The target is an HTH hxlR-type domain-containing protein, a member of a helix-turn-helix family of DNA-binding proteins.

Target sequence: MIPTITRGDAMIDVNTLPACPVETTLTLISDKWKILIVRDLLTGTKRFSELRRSIGHISQKVLTSNLRQMEADGLVHREVYPEVPPRVEYSLTDTGHSLKTVIDALWNWGEDYKAKLAA

The site is rich in arginine. Target helices supply Phe48, Ser49, Arg52, Arg53, Gln60, Thr64 and Arg68, strands supply Arg78, Val80 and Val88, and loops add Arg47, Pro82, Val84, Pro85 and Pro86. The binder is a 75-residue minibinder that meets this surface mainly through its first helix.

Starting binder sequence: SMTIQELIQRIEDIAAYIDYLKDQLEQAEKELRKNPGSKELKRKKKEIKERIKKSKKMKYDTKIQLKEKIKEEFQ

Modelled complex:
């Protein structure tokens, strides 16, 4: 029997990524919205409306497009539960969770920077 | 009865479901282009379109409920 190849596993073509690993990382998360989405999903699975509320000042359209791209990039998982109304939830993948160390580094650097300006 | 905040949350969550259905529709259309004679894919595409239509109606109805709730609470 010929095995069936699904298209759901084709997330990112590695041949399209920049050679510089810092640039690769920025390709995935340079938008401030993507950083905030990761930050808020690090605390657990959330509905769309919960994410929009926790991030604040983000439009539904912008949140939608960022979540779609992050899903395509393999950072976010979308799960749909058949109920009325249907519930759509977002969580971080293992790859998305691995960004915690990047988030922590950004946090620490930002805190130190702000402290220097206040001195 | 639902609060204003619960109605807003419901509207946003229905919109997220419609977005999911649009992604499913796009995938079905890609697969149908690879296999144009598939009756299964044609049925799936039709079903997804009907679910989008129903979900858009549900979203619209919920928006009407929200407008009425706001009027009731701020008279």
């Amino acid at each position: 029997m010929i095995p069936t190849i699904t298209r759901g596993d084709a997330m990112i073509d590695v041949n399209t990524l920049p050679a510089c690993p810092v640039e690769t990382t920025l390709t995935l998360i340079s938008d401030k919205w993507k950083i905030l989405i990761v930050r808020d999903l690090l605390t657990g699975t959330k509905r769309f409306s919960e994410l929009r509320r926790s991030i604040g000042h983000i439009s539904q359209k912008v949140l939608t497009s960022n979540l779609r791209q992050m899903e395509a990039d393999g950072l976010v998982h979308r799960e749909v539960y058949p109920e009325v109304p249907p519930r759509v939830e977002y969580s971080l993948t293992d790859t998305g969770h691995s960004l915690k160390t990047v988030i922590d580094a950004l946090w620490n650097w930002g805190e130190d920077y702000k402290a220097k300006l206040a001195a | 009865s639902m609060t204003i905040q619960e109605l807003i949350q419901r509207i946003e969550d229905i919109a997220a479901y419609i977005d999911y259905l649009k992604d499913q529709l796009e995938q079905a259309e890609k697969e149908l282009r690879k296999n144009p004679g598939s009756k299964e894919l044609k049925r799936k595409k039709k079903e997804i379109k009907e679910r989008i239509k129903k979900s858009k109606k549900m979203k619209y109805d919920t928006k009407i409920q929200l407008k009425e709730k706001i009027k009731e609470e701020f008279q």

Each step mutates the parent, meaning the best design so far, and is judged against it. All structures and changes in binding described here come from computation, not from measurement.

## Step 1: Gln9 to His

Mutating glutamine 9 to histidine, in the binder's first helix, is predicted to leave binding about the same. Gln9 hydrogen-bonds to target Ser49. Histidine gives up that bond but rests against both Ser49 and Arg53, perhaps an even trade. The parent stays.

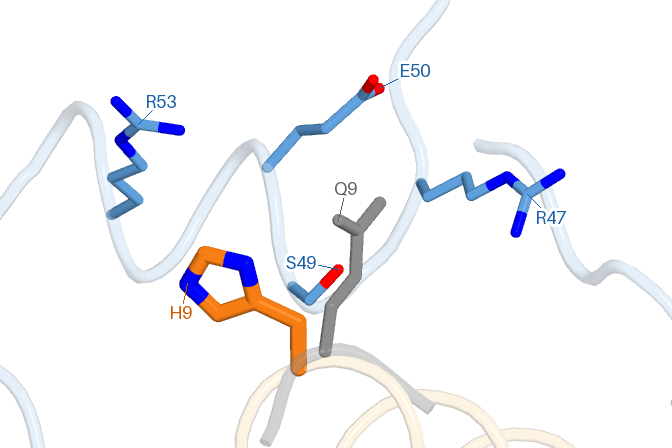
Gln9 (gray) to His (orange), with target Arg47, Ser49, Glu50 and Arg53 in blue. Each close-up shows one of several predicted models, with close polar atoms joined by dashes; the text follows the consensus of the predictions, so the two can differ.

## Step 2: Arg10 to Gln

Changing arginine 10 to glutamine is expected neither to help nor to hurt. Either side chain lies against Pro85 in a target loop. Binder Ile14 and Tyr17 pick up contacts with target Pro86 and Pro82, respectively, without evident benefit, and the mutation is set aside.

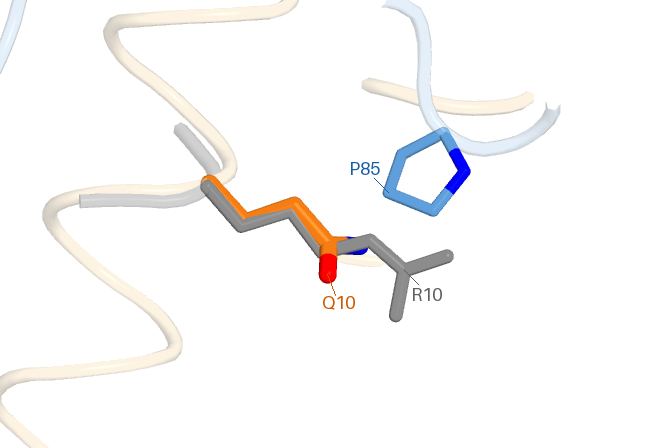
Arg10 to Gln beside target Pro85.

## Step 3: Arg10 to Ile

With arginine 10 to isoleucine, predicted binding again holds level, and the parent is unchanged. Isoleucine also touches target Pro85, and the binder gains packing along that loop while its Asp13 loses packing against target Arg47. Charged, polar and nonpolar residues fare alike here, suggesting that Pro85 is undemanding about its partner.

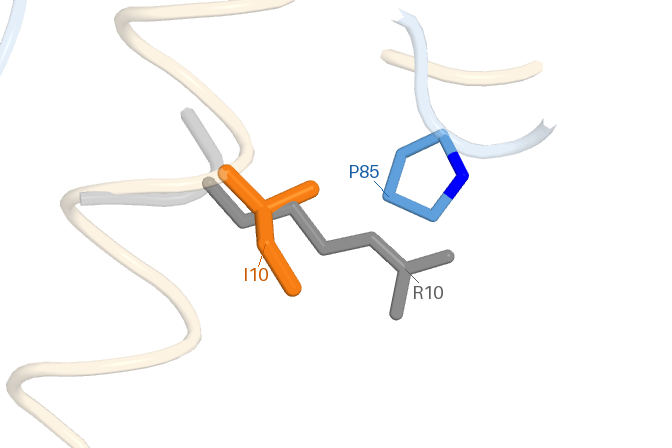
Arg10 to Ile beside target Pro85.

## Step 4: Asp13 to Trp

Mutating aspartate 13 to tryptophan is predicted to weaken binding greatly. In the parent, this first-helix aspartate forms a salt bridge with target Arg47 and hydrogen-bonds to the backbone and side chain of Ser49. The variant cannot be placed reliably, so its contacts are unknown. A bulky, neutral indole probably cannot stand in for a small carboxylate in this polar network. Asp13 stays.

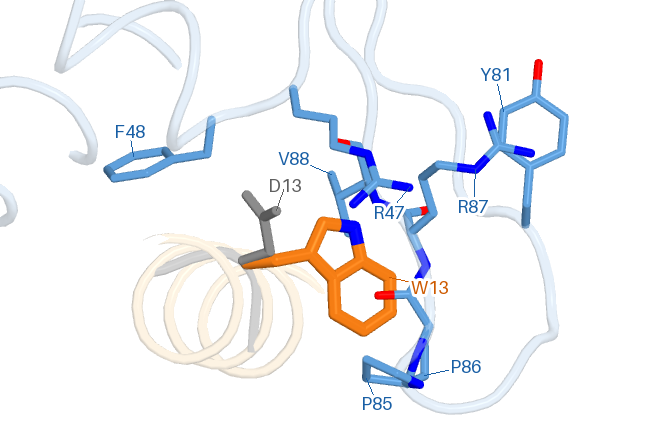
Asp13 to Trp, laid onto the parent's pose, near target Arg47, Phe48, Pro85 and Val88.

## Step 5: Ala16 to Thr and Lys34 to Leu

Together, alanine 16 to threonine and lysine 34 to leucine are predicted to destabilize the complex. Binder Ala16 sits against target Phe48, whereas Lys34, far along the same helix, makes no lasting contact. No trustworthy binding arrangement emerges for the variant. Branched threonine may crowd Phe48, but the two effects cannot be separated, and both mutations are dropped.

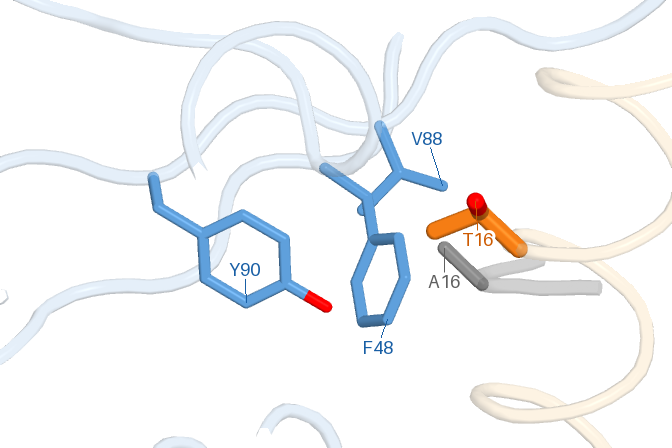
Ala16 to Thr near target Phe48, Val88 and Tyr90.

## Step 6: Gln9 to Asp

Changing glutamine 9 to aspartate is predicted to strengthen binding. The residue still lies against target Ser49 but exchanges its hydrogen bond there for a salt bridge with Arg53. Histidine also reached Arg53 without a gain, so the negative charge is the likely advantage. The Asp9 variant becomes the parent.

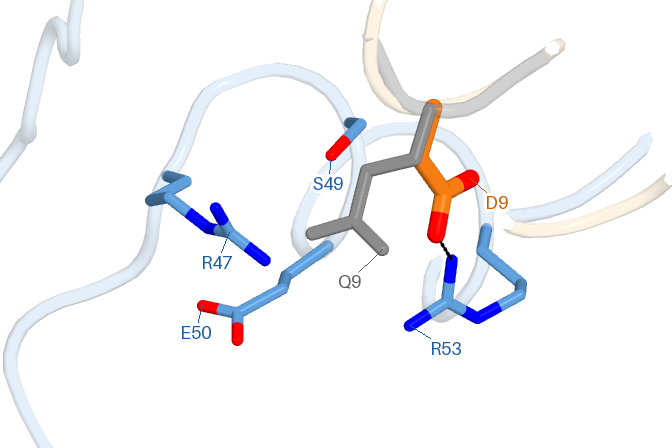
Gln9 to Asp among target Arg47, Ser49, Glu50 and Arg53.

## Step 7: Ala16 to Met

The variant taking alanine 16 to methionine is expected to be a weaker binder. Both residues touch target Phe48 and Val88, but with methionine the binder shifts. Although some new contacts form, binder Asp13 loses its hydrogen bonds to target Ser49, and binder Glu12 its packing against target Arg52. The longer side chain seems to push the helix out of place, so Ala16 is retained.

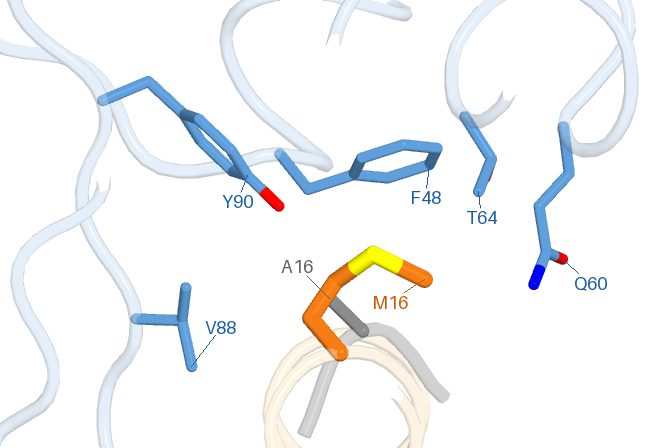
Ala16 to Met near target Phe48, Gln60, Thr64 and Val88.

## Step 8: Asp23 to Glu

Lengthening aspartate 23 to glutamate, further along the first helix, is predicted to stabilize the complex. The salt bridges with target Arg68 and Arg78 persist, and the side chain now also packs against Arg68. In the second helix, binder Met58 gains contact with target Val84. The extra methylene plausibly lets the same charge reach its partners more comfortably. Glu23 is carried forward.

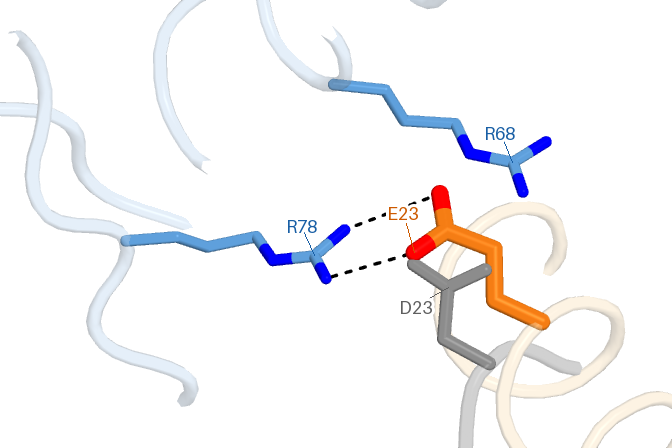
Asp23 to Glu with target Arg68 and Arg78.

## Step 9: Glu26 to Trp

Mutating glutamate 26 to tryptophan makes little predicted difference. The parent's Glu26 forms a salt bridge with target Arg68, while tryptophan finds no stable partner, and binder Asp19 also loses its hold on target Thr64. The bridge may be dispensable because binder Glu23 already pairs with Arg68. The mutation is not kept.

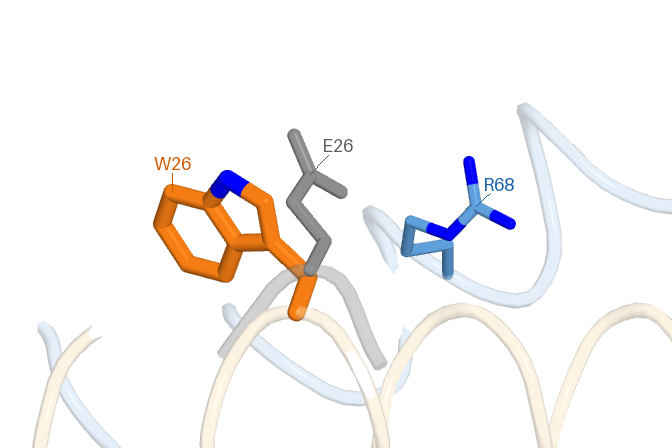
Glu26 to Trp near target Arg68.

## Step 10: Asp9 to Trp

Changing aspartate 9 to tryptophan is expected to hurt. In the current parent, Asp9 pairs with target Arg47 and Arg53. Tryptophan leans on Ser49 and Arg53 but cannot form salt bridges, and binder Ala16 loses touch with target Val88. Charge again appears to matter more than bulk here, and Asp9 stays.

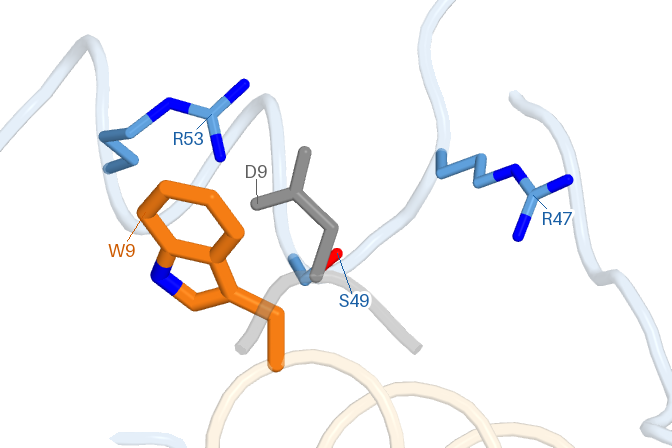
Asp9 to Trp with target Arg47, Ser49 and Arg53.

## Step 11: Arg10 to Glu

Reversing a charge, arginine 10 to glutamate, leaves predicted binding essentially unchanged. Glutamate touches target Pro85, as arginine does, and gains no salt bridge. Simply making the binder more negative seems insufficient, even at this basic site. The parent stands.

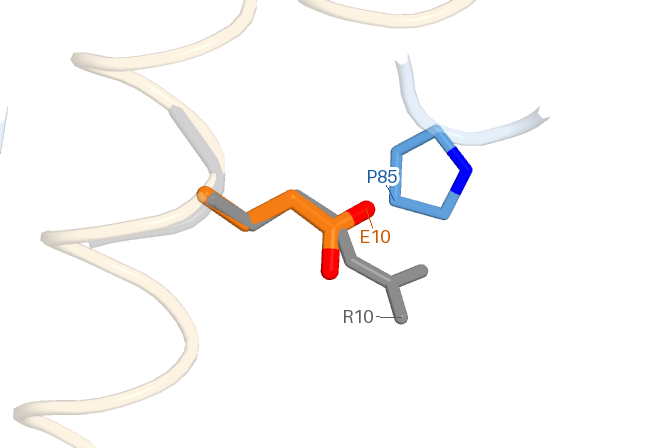
Arg10 to Glu beside target Pro85.

## Step 12: Ala15 to Lys

Mutating alanine 15 to lysine is expected to give a comparable binder. Alanine only grazes target Gln60, whereas lysine lies against it, and the backbone of binder Glu12 gains a hydrogen bond to the same glutamine. The cost of ordering a flexible lysine may offset these contacts. Ala15 remains.

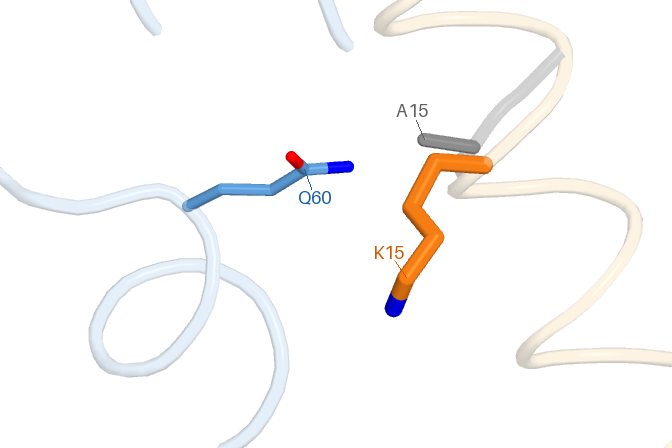
Ala15 to Lys beside target Gln60.

## Step 13: Asp19 to Thr and Glu23 to Asp

A variant combining aspartate 19 to threonine with glutamate 23 to aspartate is predicted to bind more weakly. Asp19 hydrogen-bonds to target Gln60 and Thr64, while threonine only brushes Thr64 and Arg68. Binder Asp23 keeps the salt bridges to target Arg68 and Arg78 but loses the packing against Arg68. Undoing step 8 probably contributes, though the share of each mutation is unresolved. Neither is kept.

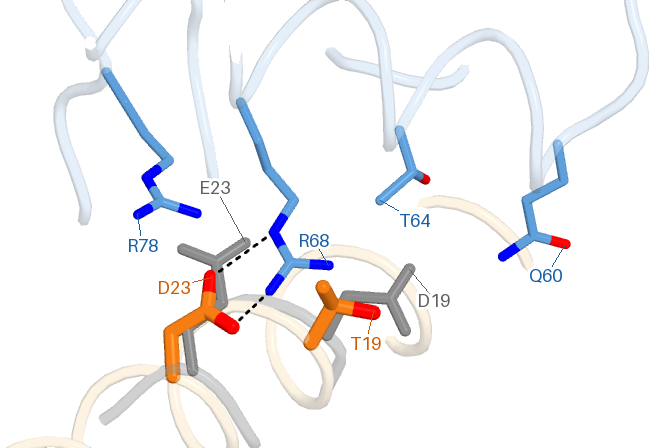
Asp19 to Thr and Glu23 to Asp, with target Gln60, Thr64, Arg68 and Arg78.

## Step 14: Asp61 to Glu

Changing aspartate 61 to glutamate, in the binder's second helix, is predicted to have little effect. Neither residue makes sustained contact with the target, so the lengthening that suited position 23 presumably has nothing to reach here. The parent is retained.

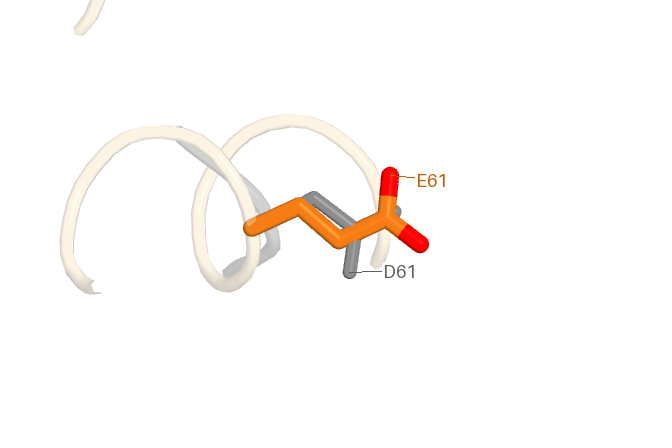
Asp61 to Glu, with no target residue close enough to draw.

## Step 15: Glu12 to Val

Back in the first helix, glutamate 12 to valine is predicted to bind about as tightly as the parent. Glu12 rests on target Ser49 and Arg52 and forms a salt bridge with the latter. Valine touches Phe48 and Ser49, and the backbone of binder Ala15 gains a hydrogen bond to target Gln60. These contacts may compensate for the lost bridge, but valine is not adopted.

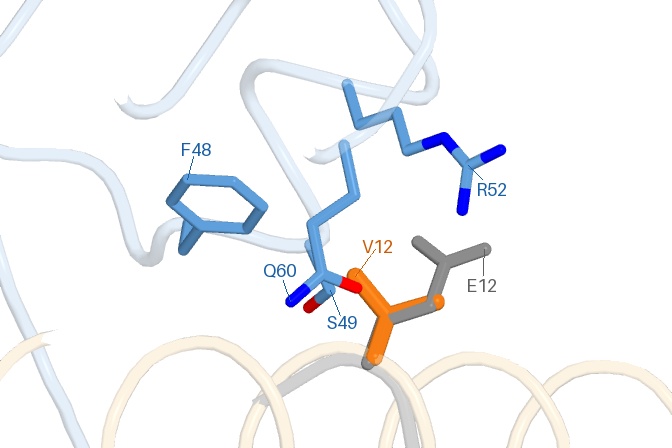
Glu12 to Val among target Phe48, Ser49, Arg52 and Gln60.

## Step 16: Arg10 to Gln and Glu12 to Phe

With arginine 10 to glutamine and glutamate 12 to phenylalanine, the design is predicted to bind more tightly. Gln10 keeps the contact with target Pro85. Phe12 gives up the salt bridge but spreads across target Phe48, Ser49, Arg52 and Gln60, while binder Tyr17 loses contact with target Val88.

Gln10 alone was neutral in step 2, which hints that the broad aromatic ring supplies the gain, covering surface that valine cannot. That step used an earlier parent, however, and Phe12 is not tested alone. Both mutations enter the new parent.

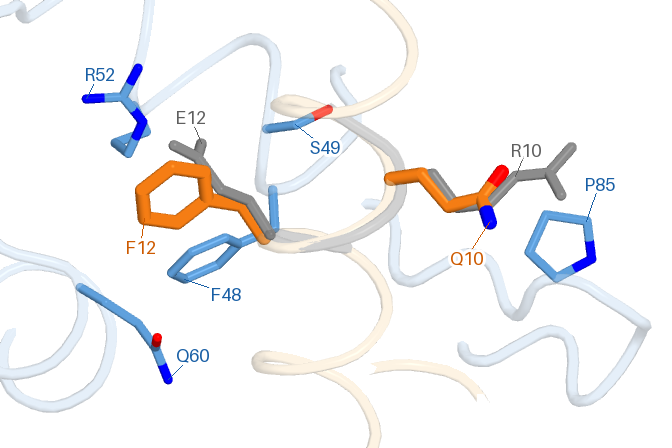
Arg10 to Gln and Glu12 to Phe, with target Phe48, Ser49, Arg52, Gln60 and Pro85.

## Step 17: Tyr20 to Phe

Trimming tyrosine 20 to phenylalanine is expected to leave the complex about as stable. Either ring extends from the first helix to Val80 on a target strand, so the hydroxyl appears to add little. Tyr20 stays.

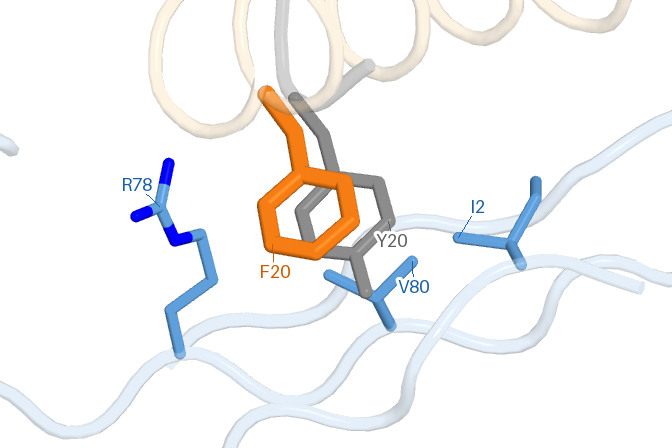
Tyr20 to Phe near target Ile2, Arg78 and Val80.

## Step 18: Tyr20 to Leu

Mutating tyrosine 20 to leucine is predicted to weaken binding. Leucine meets target Arg78 instead of Val80, and packing changes along the helix. Binder Gln5 and Ala16 lose target Arg53 and Val88, respectively, binder Ile14 moves from target Pro86 to Pro85, and binder Tyr17 regains Val88. Since phenylalanine is tolerated, an aromatic ring seems to be what seats this position. Leucine is dropped.

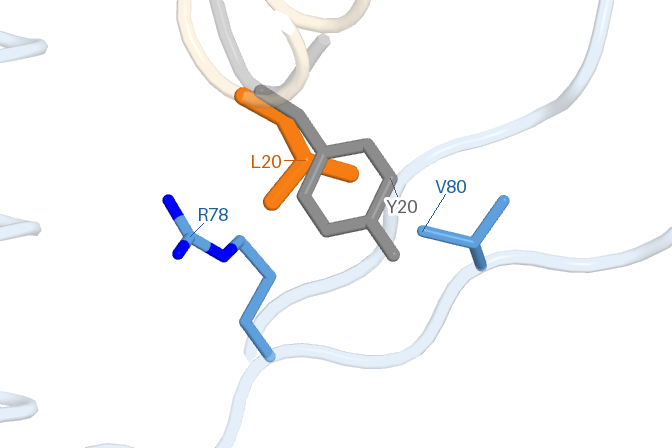
Tyr20 to Leu near target Arg78 and Val80.

## Step 19: Gln5 to Arg

Changing glutamine 5 to arginine, early in the first helix, has no clear predicted effect. Both residues lie against target Arg53, but arginine brings like charges close together. Solvent exposure may soften the repulsion, though the contacts do not settle this. The parent keeps Gln5.

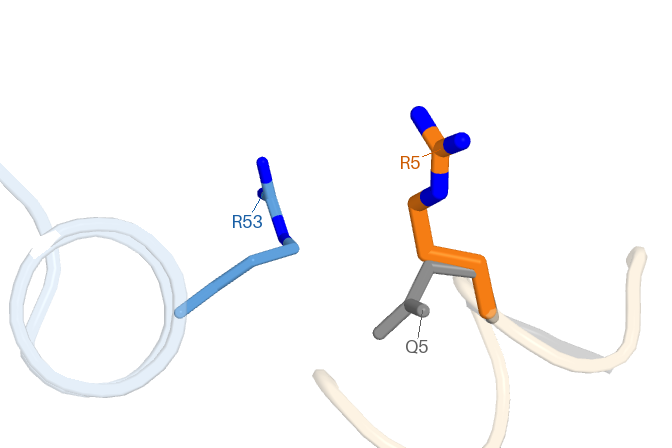
Gln5 to Arg beside target Arg53.

## The design and its site

The best design overall is the one from step 16, which carries Asp9, Gln10, Phe12 and Glu23. It is predicted to bind far more tightly than the starting design, and its interface is modelled with confidence.

Final binder sequence: SMTIQELIDQIFDIAAYIDYLKEQLEQAEKELRKNPGSKELKRKKKEIKERIKKSKKMKYDTKIQLKEKIKEEFQ

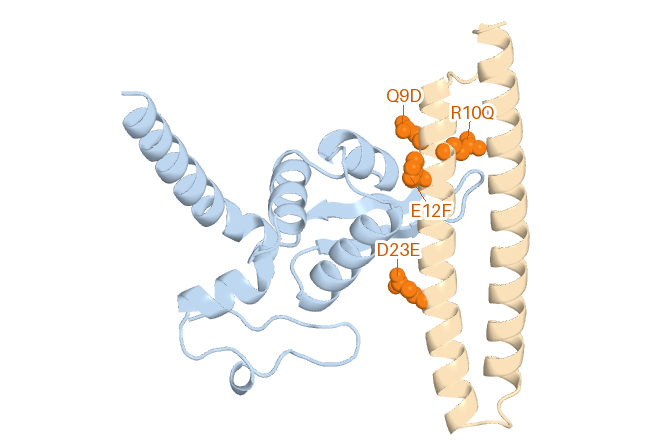
The final complex, with the target pale blue, the binder pale orange and side chains that differ from the start as orange spheres.

The predictions favor a helix whose acidic residues meet specific partners. Binder Asp9 pairs with target Arg53, Asp13 with target Arg47 and Ser49, and the longer Glu23 with target Arg68 and Arg78. Binder Asp19 hydrogen-bonds to target Gln60 and Thr64, though its separate value is untested.

Between these polar contacts, the favored binder has phenylalanine at 12 over target Phe48 and Arg52, a small alanine at 16 against target Phe48 and Val88, and an aromatic ring at 20 on target Val80. Binder Ile14, Tyr17 and Met58, which are never varied, cover the target's proline-rich loop.

Binder positions 5, 10, 15, 26 and 61 tolerate the mutations tried. The predictions argue against replacing the aspartates at 9 or 13 with a bulky neutral residue, enlarging position 16, or exchanging the ring at 20 for leucine.